# Shaping a nanobody against a YraN family protein

The target is a YraN family protein from a Bacteroidota bacterium. The binding site combines side chains from its strands with a short helix and neighboring loops.

Target sequence: MGPYGEALAAAYLRTQGYRLLFQNWRSGPHEIDLIAWHQGELAFIEVRTVSAHAPSPPETSIGPSKQAALHRAIQHFLQENPAYSALPARIDIVAIRLTHPPEVVLLPDAFR

The binder is a 112-residue nanobody, starting as: EVQLVESGGGLVQAGGSLRLSCVASGIGANLDDTAWYRQPPGNERDWVATIAGSRTKYADSVKGRFTVSRDNAKNTLYLQMNSLEPEDTATYYCWDFEDQIWGQGTLVTVSS

The structures and binding outcomes described here all come from computation and are predicted, not measured. Numbering runs sequentially along each chain, with no antibody scheme.

In the starting model, binder Asp33, Phe97 and Glu98 gather around target Trp37, and binder Gln100 meets target Arg19. The binder's CDR2 and framework Trp47 lie along the target stretch from Pro82 to Leu87. Each round alters the parent sequence, the best design so far, and is compared with it. Substitutions carry forward only when the variant ranks better.

## CDR3 and CDR2 along the site

In round 1, what does Q100N do? It ranks worse. Gln100 in CDR3 rests against target Arg19, and with asparagine the binder has no reliable pose. Asparagine keeps the amide but is one carbon shorter, so reach may matter in this parent sequence.

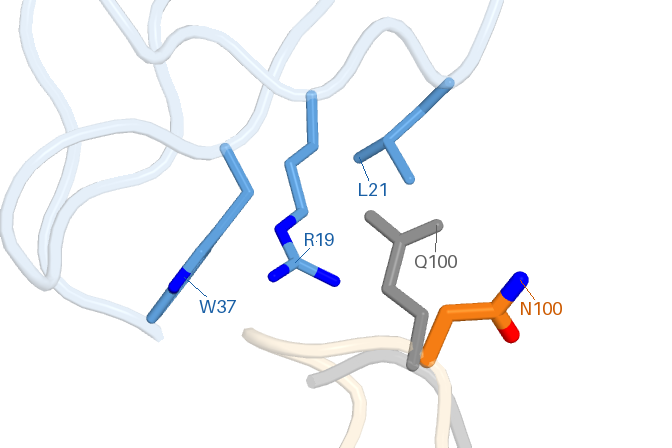
Q100N laid onto the parent's pose, with the old side chain gray, the new one orange, and target Arg19, Leu21 and Trp37 blue. Each close-up shows one of several predicted models, with close polar atoms joined by dashes; the text goes by what most predictions agree on, which may be fewer bonds.

How does R55P fare in round 2? It is a large predicted loss. Arg55 in CDR2 lies against target Ala86 and hydrogen-bonds to its backbone, while the variant cannot be placed confidently. Proline cannot donate that bond and may also distort the loop.

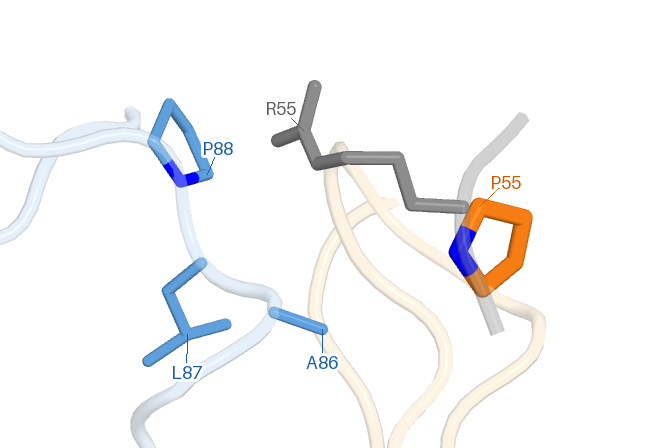
R55P laid onto the parent's pose, beside target Ala86, Leu87 and Pro88.

What follows from F97H in round 3? The calculation strongly disfavors it. Phe97 in CDR3 nestles among target Trp37, Tyr84 and Leu87, and no dependable pose emerges with histidine. A smaller, more polar ring probably suits this hydrophobic patch poorly.

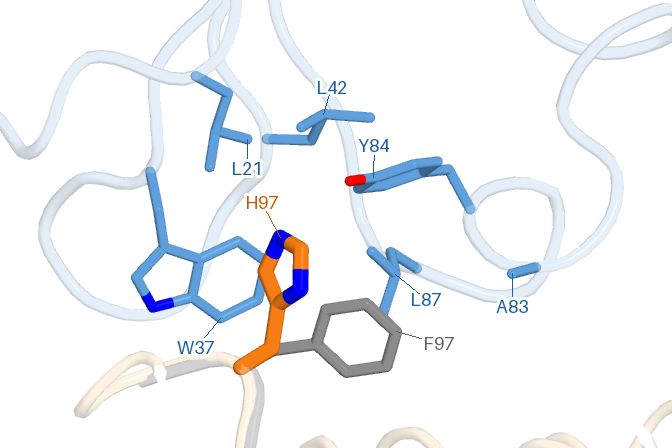
F97H laid onto the parent's pose, among target residues including Trp37, Tyr84 and Leu87.

Where does R55M stand in round 4? It ranks far worse, with no trustworthy pose. Methionine is long and flexible like arginine, but lacks its charge and the group that bonds to the backbone of target Ala86. Length alone seems insufficient.

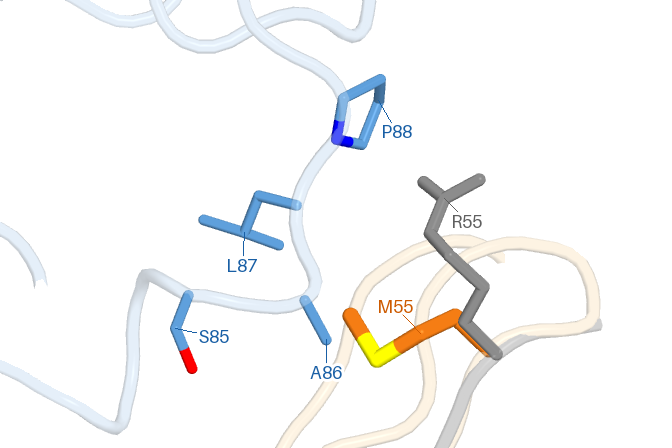
R55M laid onto the parent's pose, near target Ser85 through Pro88.

And F97E in round 5? It is expected to hurt greatly, and the binder's placement becomes uncertain. A carboxylate replaces the ring that meets target Trp37, Tyr84 and Leu87. Burying a charge among those side chains is likely to be costly.

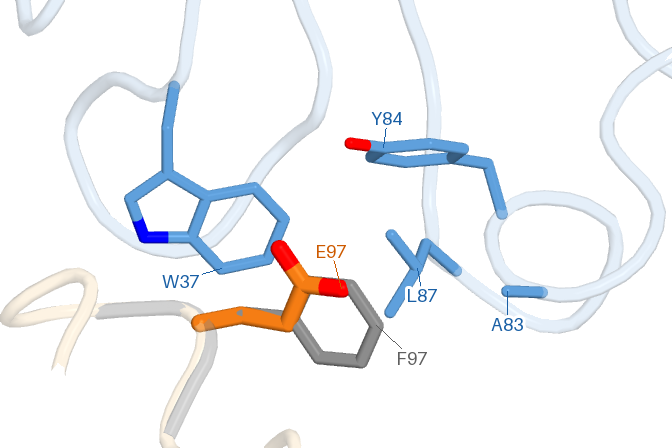
F97E laid onto the parent's pose, with target Trp37, Ala83, Tyr84 and Leu87.

## Around target Trp37 and Gly40

What does D33H bring in round 6? It is a large predicted gain and enters the parent sequence. Asp33 in CDR1 touches target Trp37 and Leu87, and histidine keeps those contacts while extending to target Gly40 and Pro88. A mostly neutral ring plausibly covers this largely nonpolar surface better than a small, charged side chain.

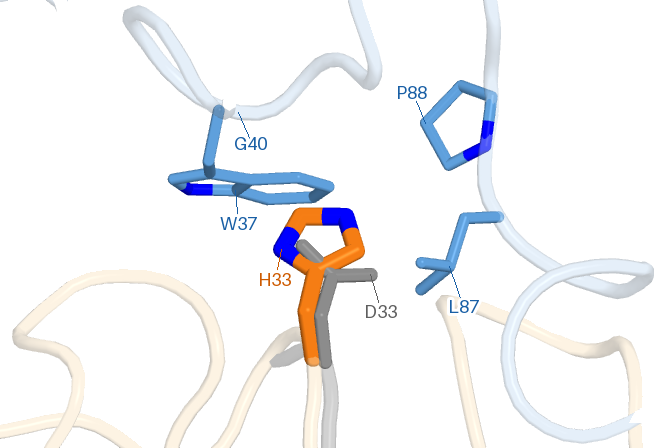
D33H beside target Trp37, Gly40, Leu87 and Pro88.

How does E98D compare in round 7? It ranks better and is kept. In the parent sequence, Glu98 touches and hydrogen-bonds to target Trp37, and also bonds to the backbone of target Gly40. Aspartate retains only the tryptophan interactions. Elsewhere, binder Arg55 gains a bond to the backbone of target Ser85, and binder His33 loses contact with target Leu87. The shorter acid may let the nanobody settle a little differently.

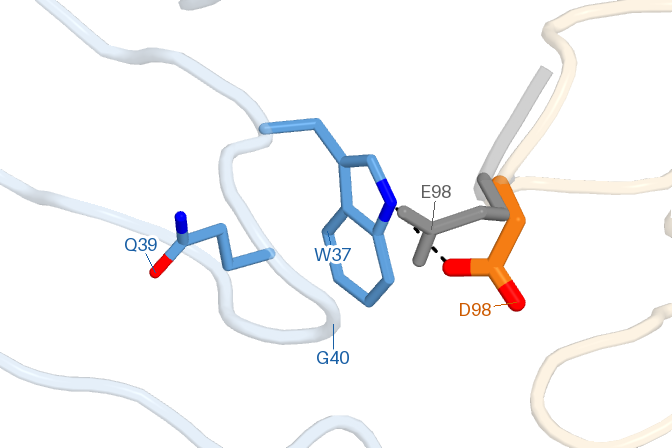
E98D beside target Trp37, Gln39 and Gly40.

## The target's Ala86 loop and its neighbors

What happens with R55Y in round 8? It is predicted to be very harmful. Arginine bonds to the backbone of target Ser85 and Ala86, whereas tyrosine only grazes Ala86, and binder Lys57 loses its contact with that alanine. A rigid ring apparently cannot reach the backbone as arginine's flexible, charged tip does.

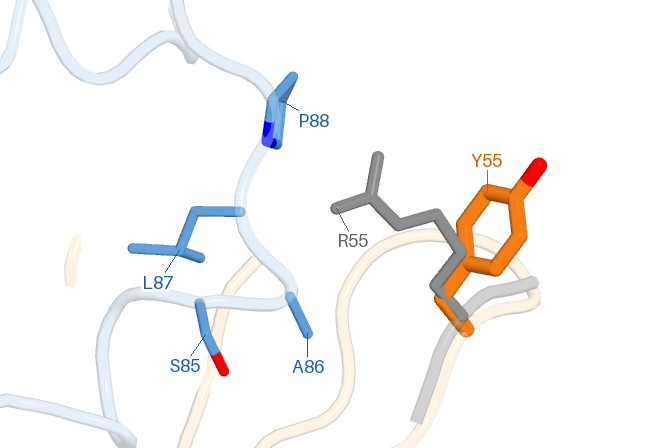
R55Y near target Ser85, Ala86, Leu87 and Pro88.

What about R55F/D98N in round 9? The pair ranks far worse and yields no convincing pose. Phenylalanine cannot form arginine's bonds to target Ser85 and Ala86, and asparagine removes the charge beside target Trp37. Earlier results at binder position 55 suggest that R55F could suffice for the loss, leaving the effect of D98N unknown.

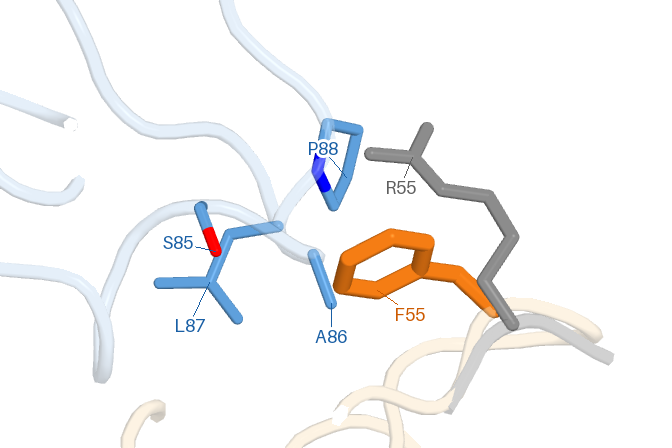
R55F laid onto the parent's pose, near target Ser85 through Pro88.

How does round 10, K57A/F97N, turn out? It is strongly disfavored by the calculation, which finds no secure placement. Alanine trims away the lysine chain that touches target Ala86, and asparagine puts a small polar group where a ring meets target Trp37, Tyr84 and Leu87. The latter echoes earlier polar replacements of binder Phe97, but either substitution may contribute.

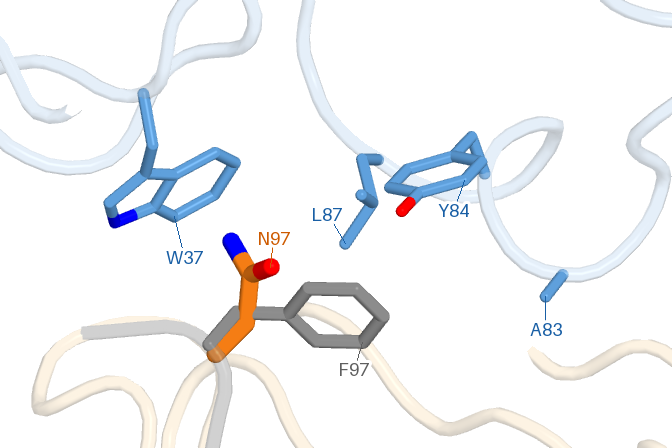
F97N laid onto the parent's pose, with target Trp37, Ala83, Tyr84 and Leu87.

## Between target Pro88 and Arg19

What is the effect of H33M/D99E in round 11? The result is a large predicted loss, without a reliable pose. Binder His33 contacts target Trp37, Gly40 and Pro88 and bonds to the glycine's backbone, while binder Asp99 only brushes target Arg19. Losing the histidine is the likelier cause, although the two changes are not separated.

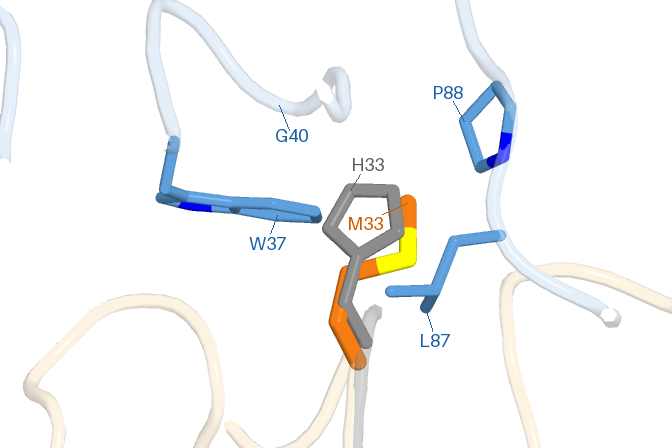
H33M with target Trp37, Gly40, Leu87 and Pro88.

Where does A52S/Q100N land in round 12? It is favored by the calculation, and both substitutions join the parent sequence. Binder Ser52 still meets target Leu87, and binder Asn100 still meets target Arg19. The backbone of binder Phe97, bonded to target Trp37 in the parent, now bonds to target Arg19 instead, and binder His33 stops resting against target Gly40.

A small shift of the interface may explain the result, but neither substitution can take the credit alone. Since Q100N by itself ranks worse in round 1, its effect may depend on the surrounding sequence.

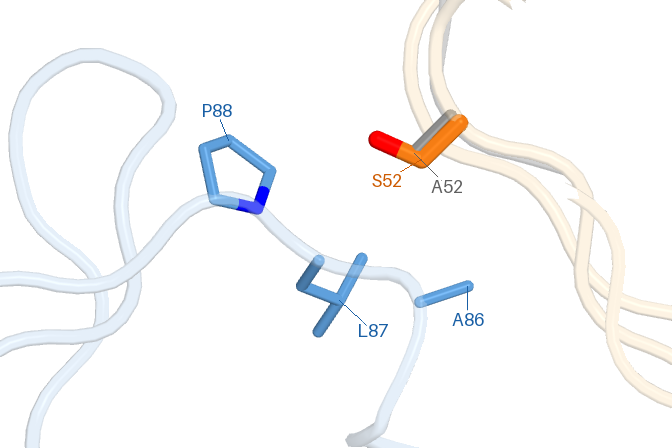
A52S beside target Ala86, Leu87 and Pro88.

## CDR1 and the adjoining CDR2

What does N30S/T34S do in round 13? It ranks about the same, so the parent sequence stays. Neither CDR1 position holds a steady contact with the target before or after, which probably explains the indifference.

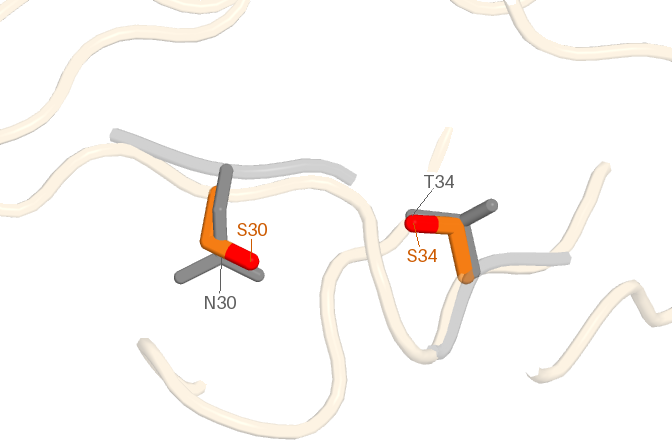
N30S/T34S, with no target residue close enough to draw.

How does H33N/S52L fare in round 14? It is expected to hurt badly, and no clear pose is found. Asparagine lacks the ring that lies against target Trp37 and Pro88, while leucine may crowd the spot where serine meets target Leu87. Either change, or both, could be responsible.

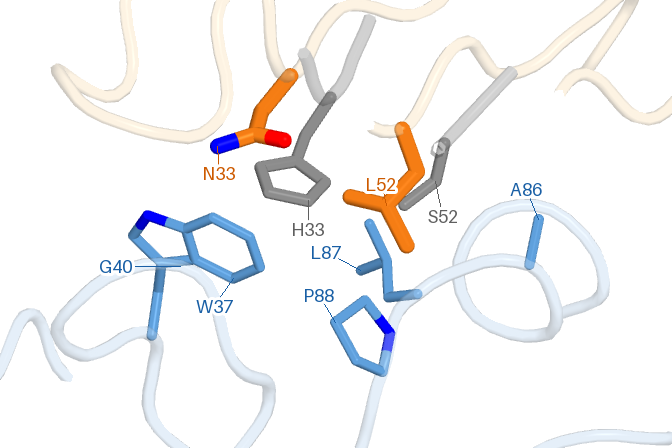
H33N/S52L with target Trp37, Gly40, Ala86, Leu87 and Pro88.

What comes of L31I in round 15? It is predicted to be harmless but brings no advantage, and is not kept. The substitution moves the branch point of a hydrophobic side chain, and neither form engages the target consistently.

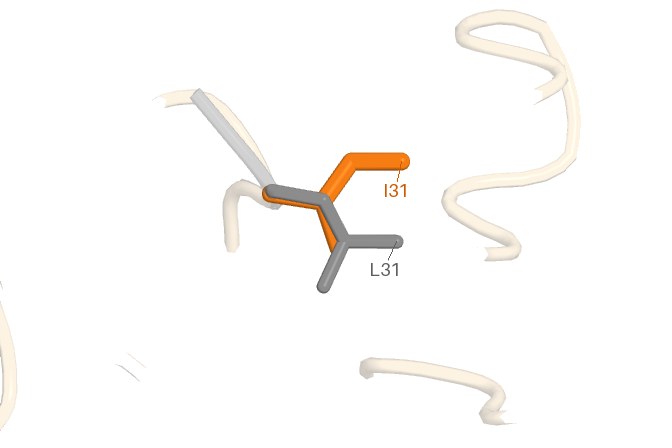
L31I, with no target residue near enough to show.

And N30S/L31I in round 16? The ranking is essentially unchanged, and the parent sequence is retained. Old and new residues alike lack lasting target contacts, consistent with these positions lying outside the binding surface.

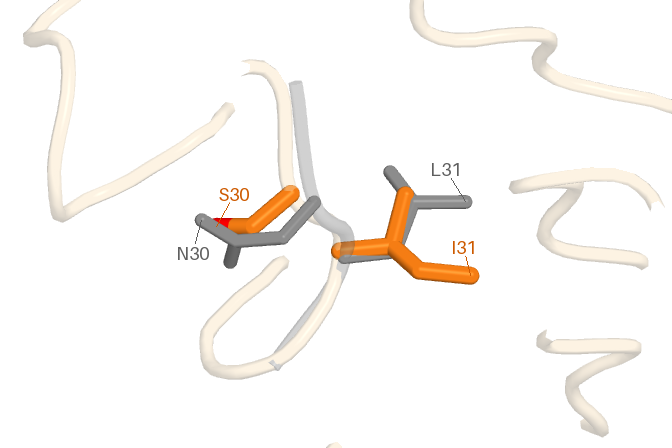
N30S/L31I, with no target residue within drawing range.

## CDR1 and CDR3, in and around the hydrophobic patch

What does round 17 show for H33A/F97L? The pair ranks far worse. Binder Ala33 still touches target Trp37 but no longer reaches Pro88. Binder Leu97 keeps the backbone bond to target Arg19 and the contacts with target Trp37 and Leu87, but misses Tyr84. Both smaller side chains cover less of the target, a plausible reason for the result, though their shares are unknown.

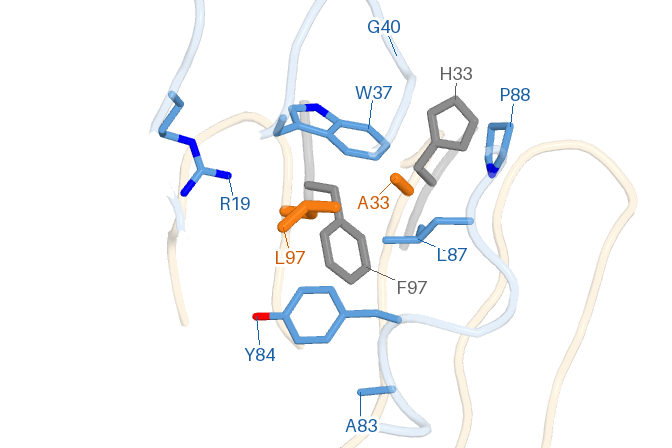
H33A/F97L among target residues including Arg19, Trp37, Tyr84, Leu87 and Pro88.

How does F97L/D98V compare in round 18? It is heavily disfavored by the calculation. Binder Leu97 sits against target Ala83 and Tyr84, giving up target Trp37, Leu87 and the bond to Arg19. Binder Val98 touches target Trp37 without aspartate's hydrogen bond, and its own backbone bonds to target Arg19.

The rest of the interface shifts too. Binder Tyr37 and Thr50 come to rest against target Ala83, and binder Ser52 against target Ala86, while binder His33 and Asn100 part from target Pro88 and Arg19, respectively. The new contacts apparently do not make up for those lost.

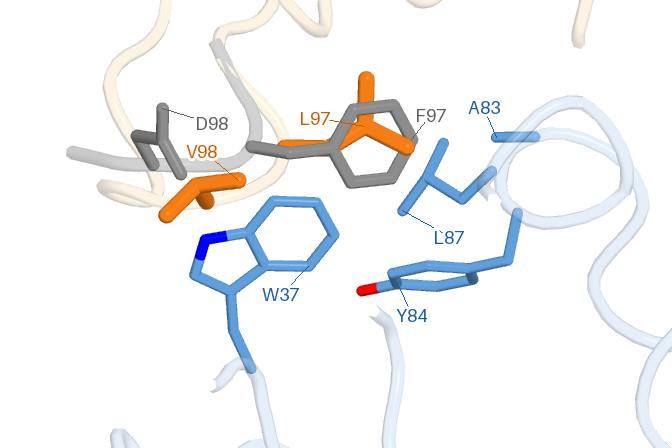
F97L/D98V, with the old binder laid onto the new pose, near target Trp37, Ala83, Tyr84 and Leu87.

What does T34S do alone in round 19? It is predicted to be neutral and is not adopted. Serine keeps the hydroxyl and drops a methyl group, at a position with no stable target contact in either form.

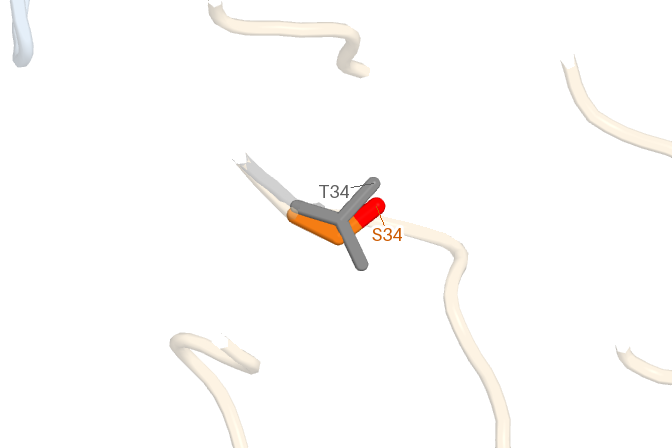
T34S, with no target residue close enough to appear.

## The interface as a whole

The best design comes from round 12. It carries D33H/A52S/E98D/Q100N, ranks far better than the start, and has a confidently predicted interface.

Its sequence is: EVQLVESGGGLVQAGGSLRLSCVASGIGANLDHTAWYRQPPGNERDWVATISGSRTKYADSVKGRFTVSRDNAKNTLYLQMNSLEPEDTATYYCWDFDDNIWGQGTLVTVSS

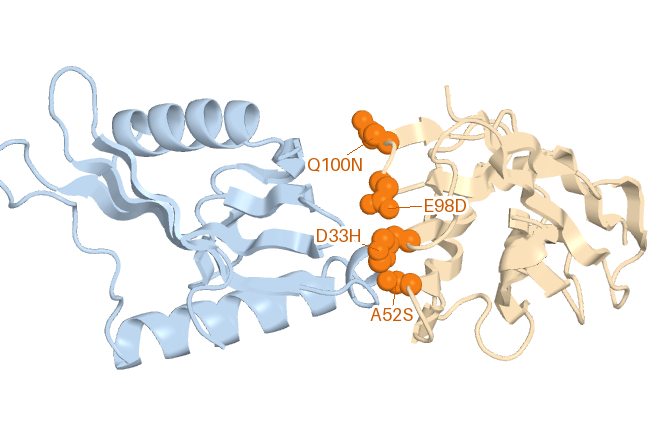
The whole final complex, with the target pale blue, the binder pale orange, and side chains that differ from the start as orange spheres.

What does this target want from a binder? The predictions favor rings over its nonpolar surface: phenylalanine at binder position 97 against target Trp37, Tyr84 and Leu87, and histidine at 33 against target Trp37 and Pro88. Beside them, they prefer a short acid at 98, with aspartate hydrogen-bonding to target Trp37.

At binder position 55 they favor arginine over every replacement tried. Its ability to bond to the target's backbone may be why, although the final model shows it only touching target Ala86, so contacts do not fully explain the preference.

Supporting contacts surround this core. Binder Trp47 covers target Pro82 and Ala83, binder Thr50 bonds to the backbone of target Ala83, and binder Lys57 meets target Ala86. A small serine at 52 beside target Leu87 and an asparagine at 100 beside target Arg19 are favored as a pair.

The calculations argue against polar or charged replacements at binder position 97, and against proline, methionine or aromatic rings at 55. They also disfavor every variant that gives up His33 or puts leucine at 97, though each carries a second substitution. Conservative changes at binder positions 30, 31 and 34 are predicted to make little difference.